# Fitting a nanobody to a helix and sheet edge of bacterial glutaredoxin

This site on bacterial glutaredoxin posed a mixed chemical problem. Where a helix met the edge of a sheet, a small nonpolar patch lay among polar and charged side chains, so a binder had to cover the patch while accommodating groups that normally face water.

Target sequence: MSQALELYIMPGCPFCRKVLSYMERQGIEIPLRDITANPSDRSTLQNVGGKVQVPCLFIDGKPLYESDDIIAYLKAHA

Starting nanobody (VHH): DVQLQESGGGLVQAGGSLRLSCAASGSIDSFHVVGWWRQAPGKEREFVARIFSSGDIELADSVKGRFTISIDSAENTLALQMNRLKPEDTAVYYCFAYRGREYWGQGTQVTVSS

All structures and binding changes here were computed, and none was measured. Numbering runs sequentially along each chain, with no antibody scheme. Each variant was made from, and compared with, the current lead, initially the starting nanobody.

## Variant 1: Phe96 to Trp

The binder's Phe96, in CDR3, rested against Val48 of the target helix. Per the model, binding moved upward with Trp there, and this variant became the current lead. Trp96 kept the Val48 contact, and its larger ring probably covered the valine better. Binder His32 also replaced Val33 against target Gly61.

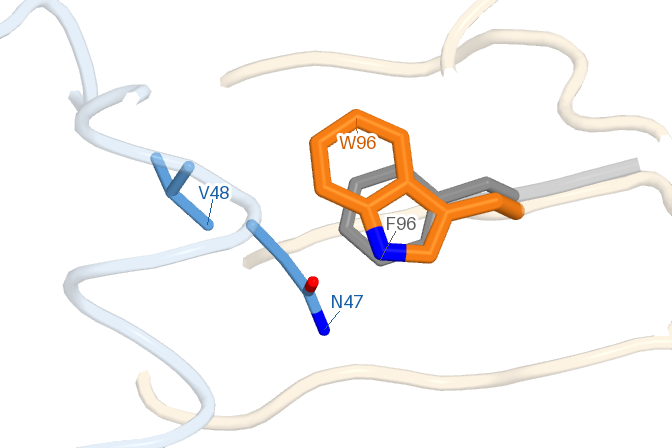
Phe96 to Trp, with the old side chain in gray, the new one in orange, and target Asn47 and Val48 in blue. Dashes in these pictures mark polar contacts in a single prediction; the text goes by what most predictions agree on, which may be fewer bonds.

## Variant 2: Trp96 to Tyr

Tyr replaced the new Trp96 beside target Val48. With this mutation, predicted binding went down sharply. Tyr96 still reached Val48, but binder Glu102 traded its hydrogen bond to target Thr44 for one to Ser43. Since Phe had been workable here, the added hydroxyl may have disturbed the neighboring polar contacts.

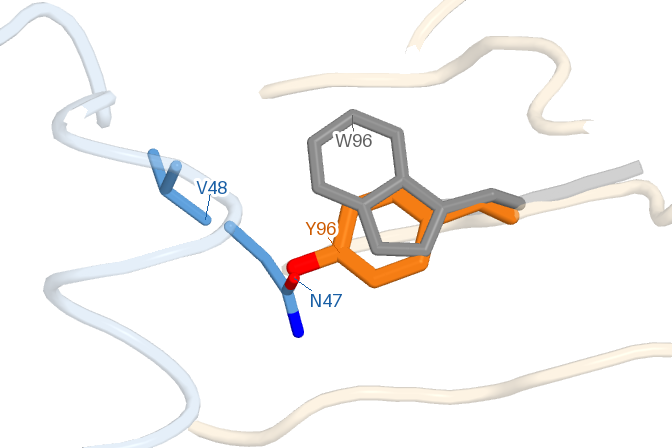
Trp96 to Tyr beside target Asn47 and Val48.

## Variant 3: Glu58 to Asp and Trp96 to Phe

Binder Glu58, a CDR2 residue without a lasting target contact, became Asp, while Trp96, against target Val48, reverted to Phe. Given both mutations, the nanobody was expected to bind worse. Asp58 also lacked a stable partner, and the contacts returned to their starting pattern, so undoing variant 1 was the simplest explanation.

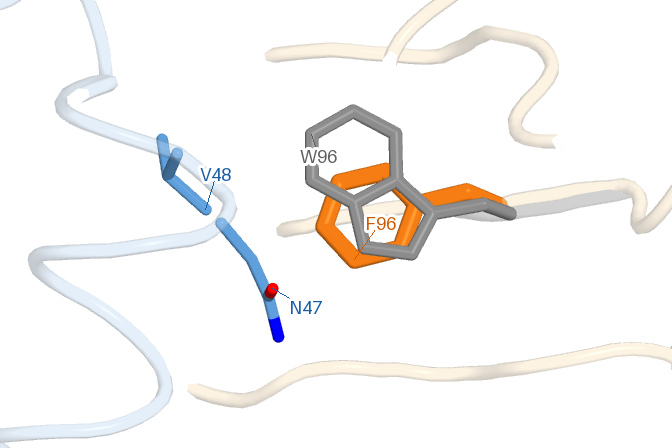
Trp96 to Phe near target Asn47 and Val48.

## Variant 4: Tyr98 to Leu

Leu replaced CDR3's Tyr98, which hydrogen-bonded to target Glu6 and lay against Thr44, Val48, Phe58 and Gly61. Predicted binding trailed the current lead's by a wide margin. The model could not place this variant reliably, but Leu presumably supplied neither the ring's flat surface nor a partner for Glu6.

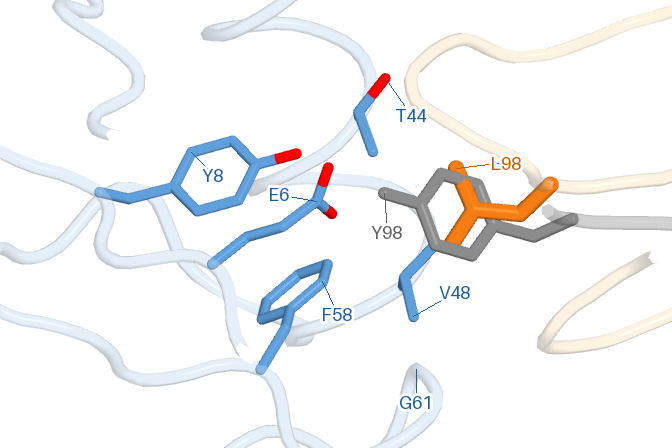
Tyr98 to Leu among target Glu6, Thr44, Val48, Phe58 and Gly61.

## Variant 5: Arg50 to Met and Phe52 to Tyr

In CDR2, Arg50 hydrogen-bonded to the backbone of target Val48, and Phe52 leaned on target Gly61 and Lys62. With Met and Tyr in their places, modelled binding moved steeply downward. Tyr52 kept both of Phe's partners, whereas Met50 only grazed target Asn47. The lost backbone bond was the likelier cause, although the pairing left that unproven.

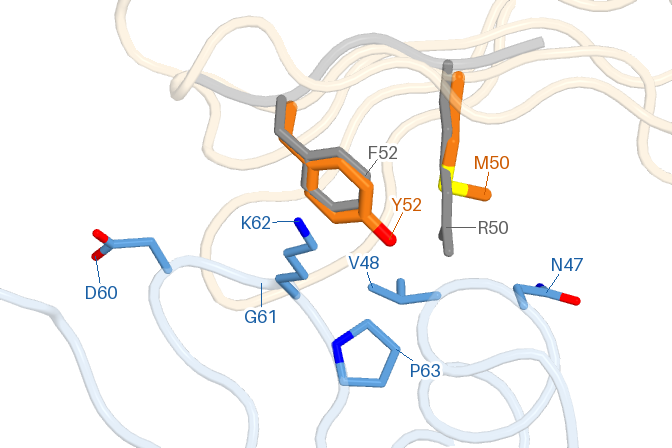
Arg50 to Met and Phe52 to Tyr with target Asn47, Val48, Gly61 and Lys62.

## Variant 6: Arg50 to Phe

Binder Arg50, the hydrogen-bond donor to target Val48's backbone, was next changed alone. With Phe there, computed binding went far down. No dependable binding geometry emerged. Phe had no donor to offer a backbone carbonyl, which suggested that bulk could not replace arginine's polar tip.

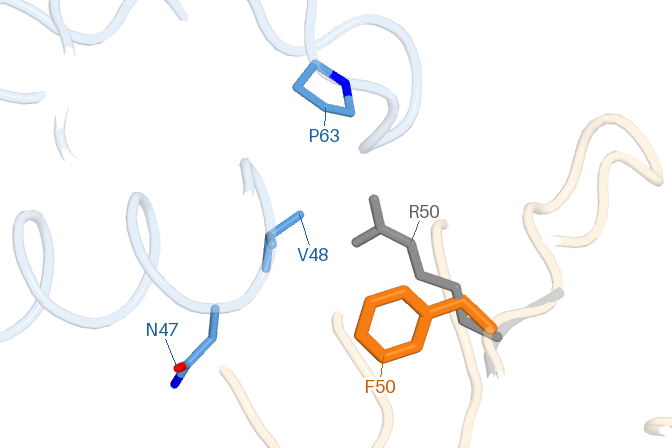
Arg50 to Phe, overlaid on the earlier design's pose, near target Asn47, Val48 and Pro63.

## Variant 7: Glu102 to Ser

CDR3's Glu102 lay along the target helix, touching and hydrogen-bonding to Thr44 and Asn47. Given Ser instead, the nanobody was predicted to bind much worse. Its placement became uncertain. Ser could form hydrogen bonds in principle, but was probably too short to reach these partners.

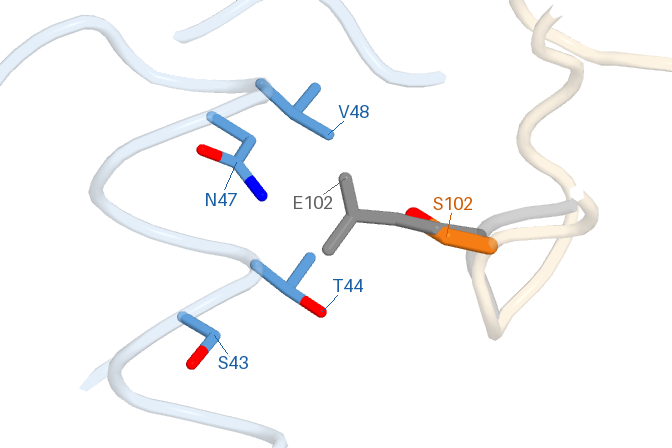
Glu102 to Ser beside target Ser43, Thr44, Asn47 and Val48.

## Variant 8: Tyr98 to Met

Met replaced binder Tyr98, which spanned target Glu6 and the patch around Val48 and Phe58. Modelled binding fell far short of the current lead's. No trustworthy complex resulted, though a flexible nonpolar chain seemed a poor substitute for a rigid ring bearing a hydroxyl.

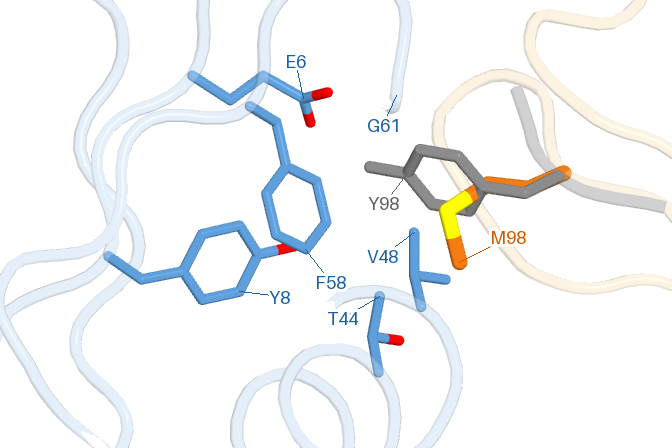
Tyr98 to Met, overlaid on the earlier design's pose, among target Glu6, Thr44, Val48 and Phe58.

## Variant 9: Glu102 to Asn

Binder Glu102, the partner of target Thr44 and Asn47, became Asn. Per the model, binding moved sharply downward, and the nanobody had no well-defined position. Asn was both shorter and neutral, so lost reach, lost charge or both could have been responsible.

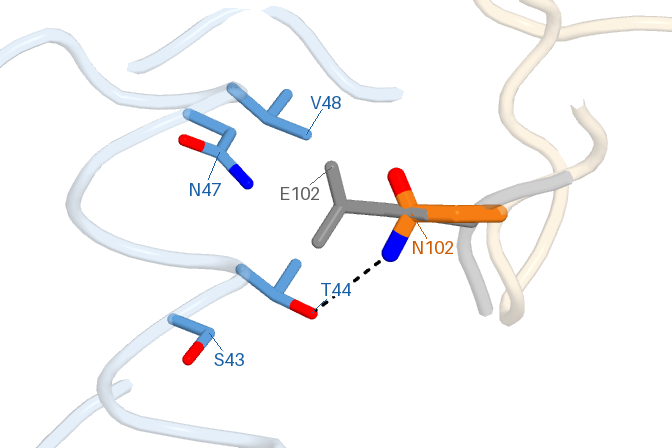
Glu102 to Asn facing target Ser43, Thr44, Asn47 and Val48.

## Variant 10: His32 to Ile

His32, in CDR1, sat against the target loop at Asp60 and Gly61. When it became Ile, predicted binding went down heavily. Ile32 touched only Asp60, and binder Tyr98 also lost contact with Gly61. A branched, nonpolar side chain may have suited this acidic turn poorly.

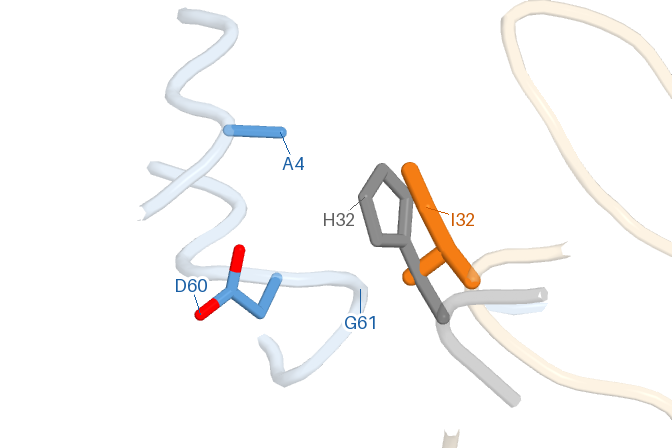
His32 to Ile near target Ala4, Asp60 and Gly61.

## Variant 11: Trp96 to Met

Binder Trp96, covering target Val48, became Met. With this mutation the nanobody was expected to bind worse. Met96 only brushed Val48, and binder Trp104 took over from framework Trp37 against target Asn47. The slimmer side chain probably left the valine less well covered.

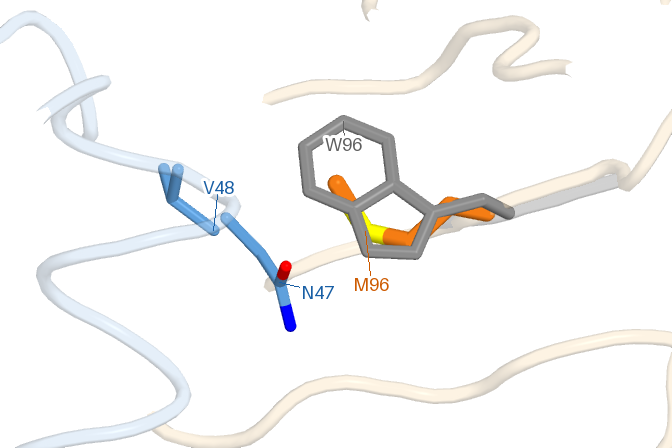
Trp96 to Met beside target Asn47 and Val48.

## Variant 12: His32 to Met and Phe52 to Ile

Binder His32 met target Asp60 and Gly61, while Phe52 met Gly61 and Lys62. With Met and Ile replacing them, computed binding trailed the current lead's badly. The model settled on no reliable arrangement. Removing both rings may have loosened the hold on this turn, but neither mutation could be blamed individually.

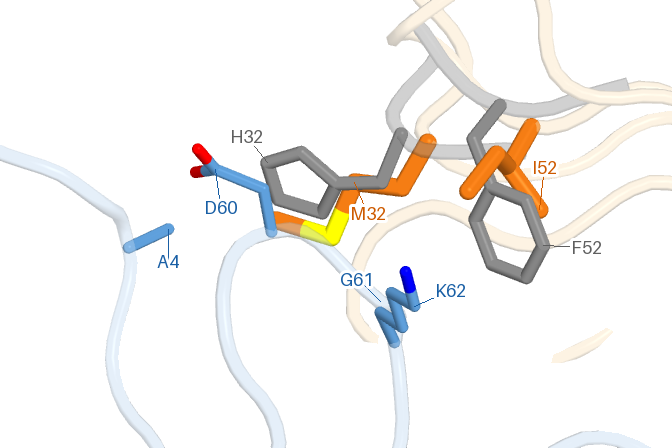
His32 to Met and Phe52 to Ile around target Asp60, Gly61 and Lys62.

## Variant 13: Tyr98 to Gln

Gln replaced binder Tyr98, which bonded to target Glu6 and covered the nonpolar patch. Modelled binding moved far downward, with no convincing placement. Gln could donate a hydrogen bond but offered little nonpolar surface. Taken with Leu and Met, this suggested that the position needed tyrosine's combination of shape and polarity.

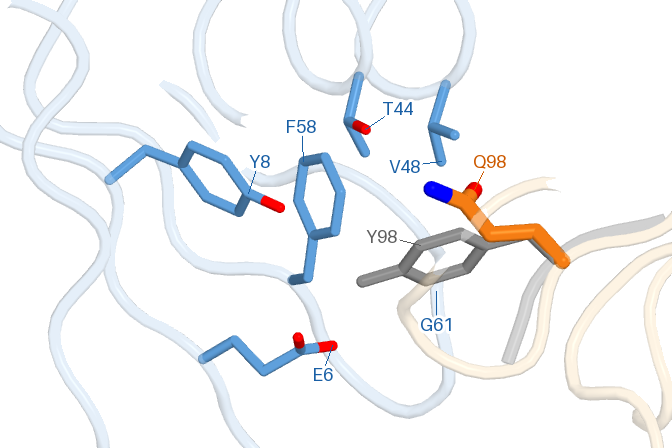
Tyr98 to Gln, overlaid on the earlier design's pose, among target Glu6, Thr44, Val48 and Phe58.

## Variant 14: Val33 to Phe and Phe52 to Trp

CDR1's Val33 had no persistent target contact in the current lead, and binder Phe52 rested on target Gly61 and Lys62. With Phe33 and Trp52, predicted binding went up, and both joined Trp96 in a new lead.

Phe33 reached target Val48, while Trp52 kept its predecessor's partners. Binder Trp96 gained contact with target Asn47, and Glu102 with Val48, although His32 lost Gly61. Fuller packing around the helix plausibly helped, but the mutations' separate contributions were unknown.

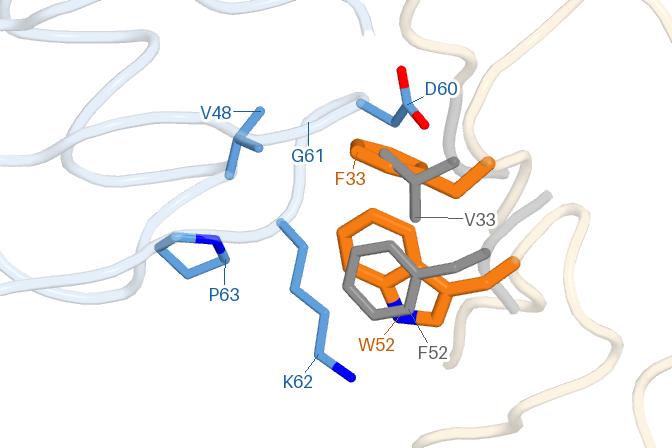
Val33 to Phe and Phe52 to Trp with target Val48, Gly61 and Lys62.

## Variant 15: Trp52 to Gln and Asp56 to Glu

Binder Trp52 lay over target Gly61 and Lys62, and Asp56, also in CDR2, made only glancing contact with Lys62. Given Gln52 and Glu56, the nanobody was predicted to bind far worse. Its new contacts could not be assigned with confidence. Losing the aromatic face was a plausible cause, though the longer acid might also have contributed.

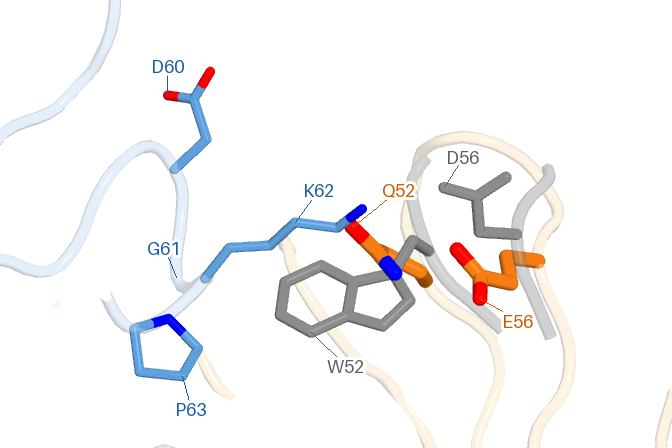
Trp52 to Gln and Asp56 to Glu near target Gly61, Lys62 and Pro63.

## Variant 16: Trp52 to Tyr

Binder Trp52, against target Gly61 and Lys62, became Tyr. This variant's predicted binding surpassed that of the current lead, which it replaced. Tyr52 lay against Lys62, and binder Phe33 now reached Gly61 as well as Val48. The smaller ring may have made room for Phe33. The result also pointed toward Met50 as the trouble in variant 5, although the surrounding sequence differed.

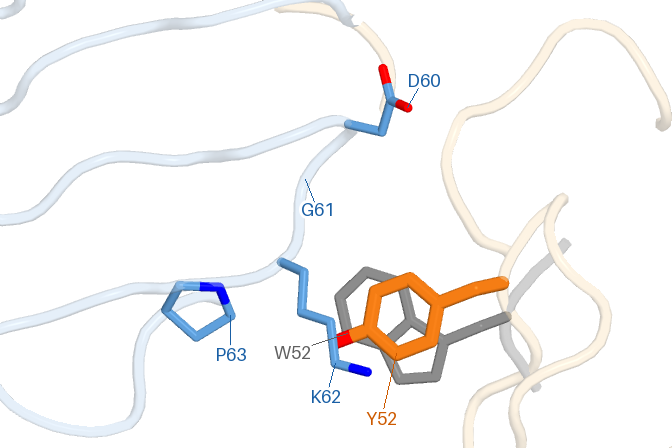
Trp52 to Tyr beside target Asp60, Gly61, Lys62 and Pro63.

## Variant 17: Gly100 to Tyr and Glu102 to Val

In CDR3, Gly100 skimmed target Glu6 and Arg33, while Glu102 hydrogen-bonded to target Thr44 and Asn47 and touched Val48. After both mutations, modelled binding moved steeply downward. Tyr100 settled against Glu6, but Val102 scarcely reached Thr44 and Val48. Losing the helix hydrogen bonds probably dominated, consistent with the other Glu102 variants, though Tyr100 was never tested alone.

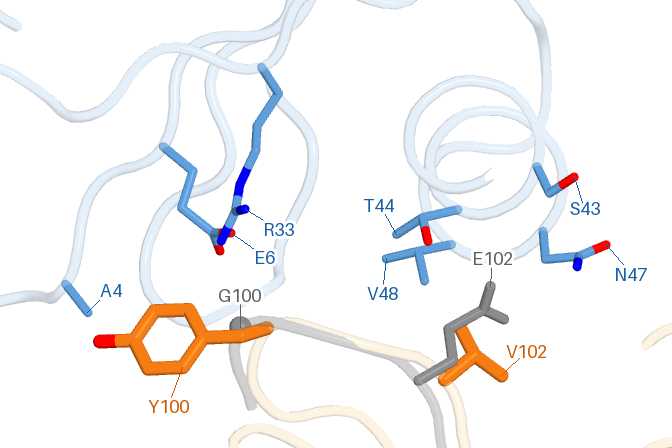
Gly100 to Tyr and Glu102 to Val with target Glu6, Arg33, Thr44, Asn47 and Val48.

## Variant 18: His32 to Glu

Binder His32, now touching only target Asp60, became Glu. Predicted binding stayed about level, and the current lead kept His. Glu32 retained the Asp60 contact and hydrogen-bonded to the backbone of target Gly61, but came close to the negative charge of Glu6. The new bond and the repulsion may have roughly cancelled.

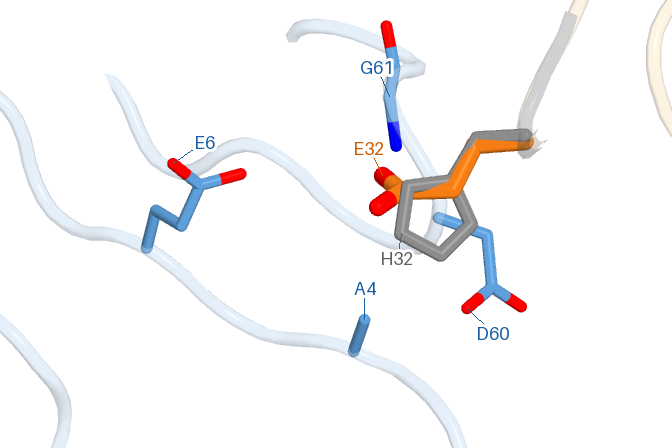
His32 to Glu near target Ala4, Glu6, Asp60 and Gly61.

## The best design and what this target wanted

Variant 16 was the best overall, carrying Val33 to Phe, Phe52 to Tyr and Phe96 to Trp. It was predicted to bind far better than the starting nanobody, with a confidently modelled interface.

Final sequence: DVQLQESGGGLVQAGGSLRLSCAASGSIDSFHFVGWWRQAPGKEREFVARIYSSGDIELADSVKGRFTISIDSAENTLALQMNRLKPEDTAVYYCWAYRGREYWGQGTQVTVSS

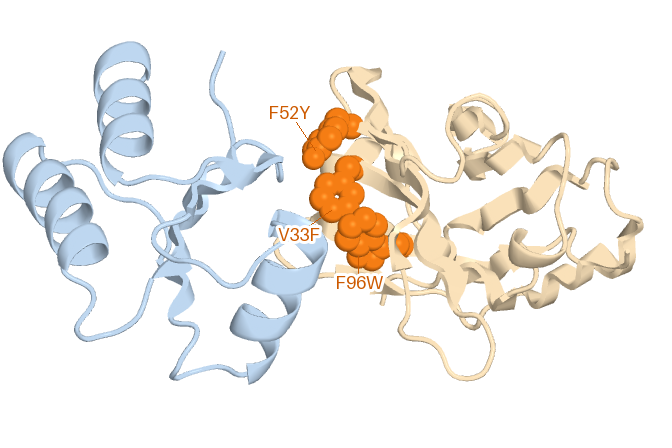
The final complex, with the target in pale blue, the binder in pale orange, and side chains that differ from the start as orange spheres.

The predictions favored aromatic cover around target Val48, supplied by binder Phe33, Trp96 and Tyr98, with Tyr98 also hydrogen-bonding to target Glu6. Around that core they favored long polar side chains: binder Arg50 for the Val48 backbone, and Glu102 for target Thr44 and Asn47, with framework Trp37 also against Asn47. At target Lys62, the preferred arrangement was a ring at binder position 52, Tyr ahead of Trp, alongside a salt bridge from Asp56. Binder position 32 accepted either His or Glu.

The predictions argued against non-aromatic residues at binder position 98, shorter ones at 102, nonpolar ones at 50 and Ile at 32. At 96, Phe, Met and especially Tyr all fell behind Trp. Removing the ring at 52 also looked unfavorable, although that evidence came only from paired mutations.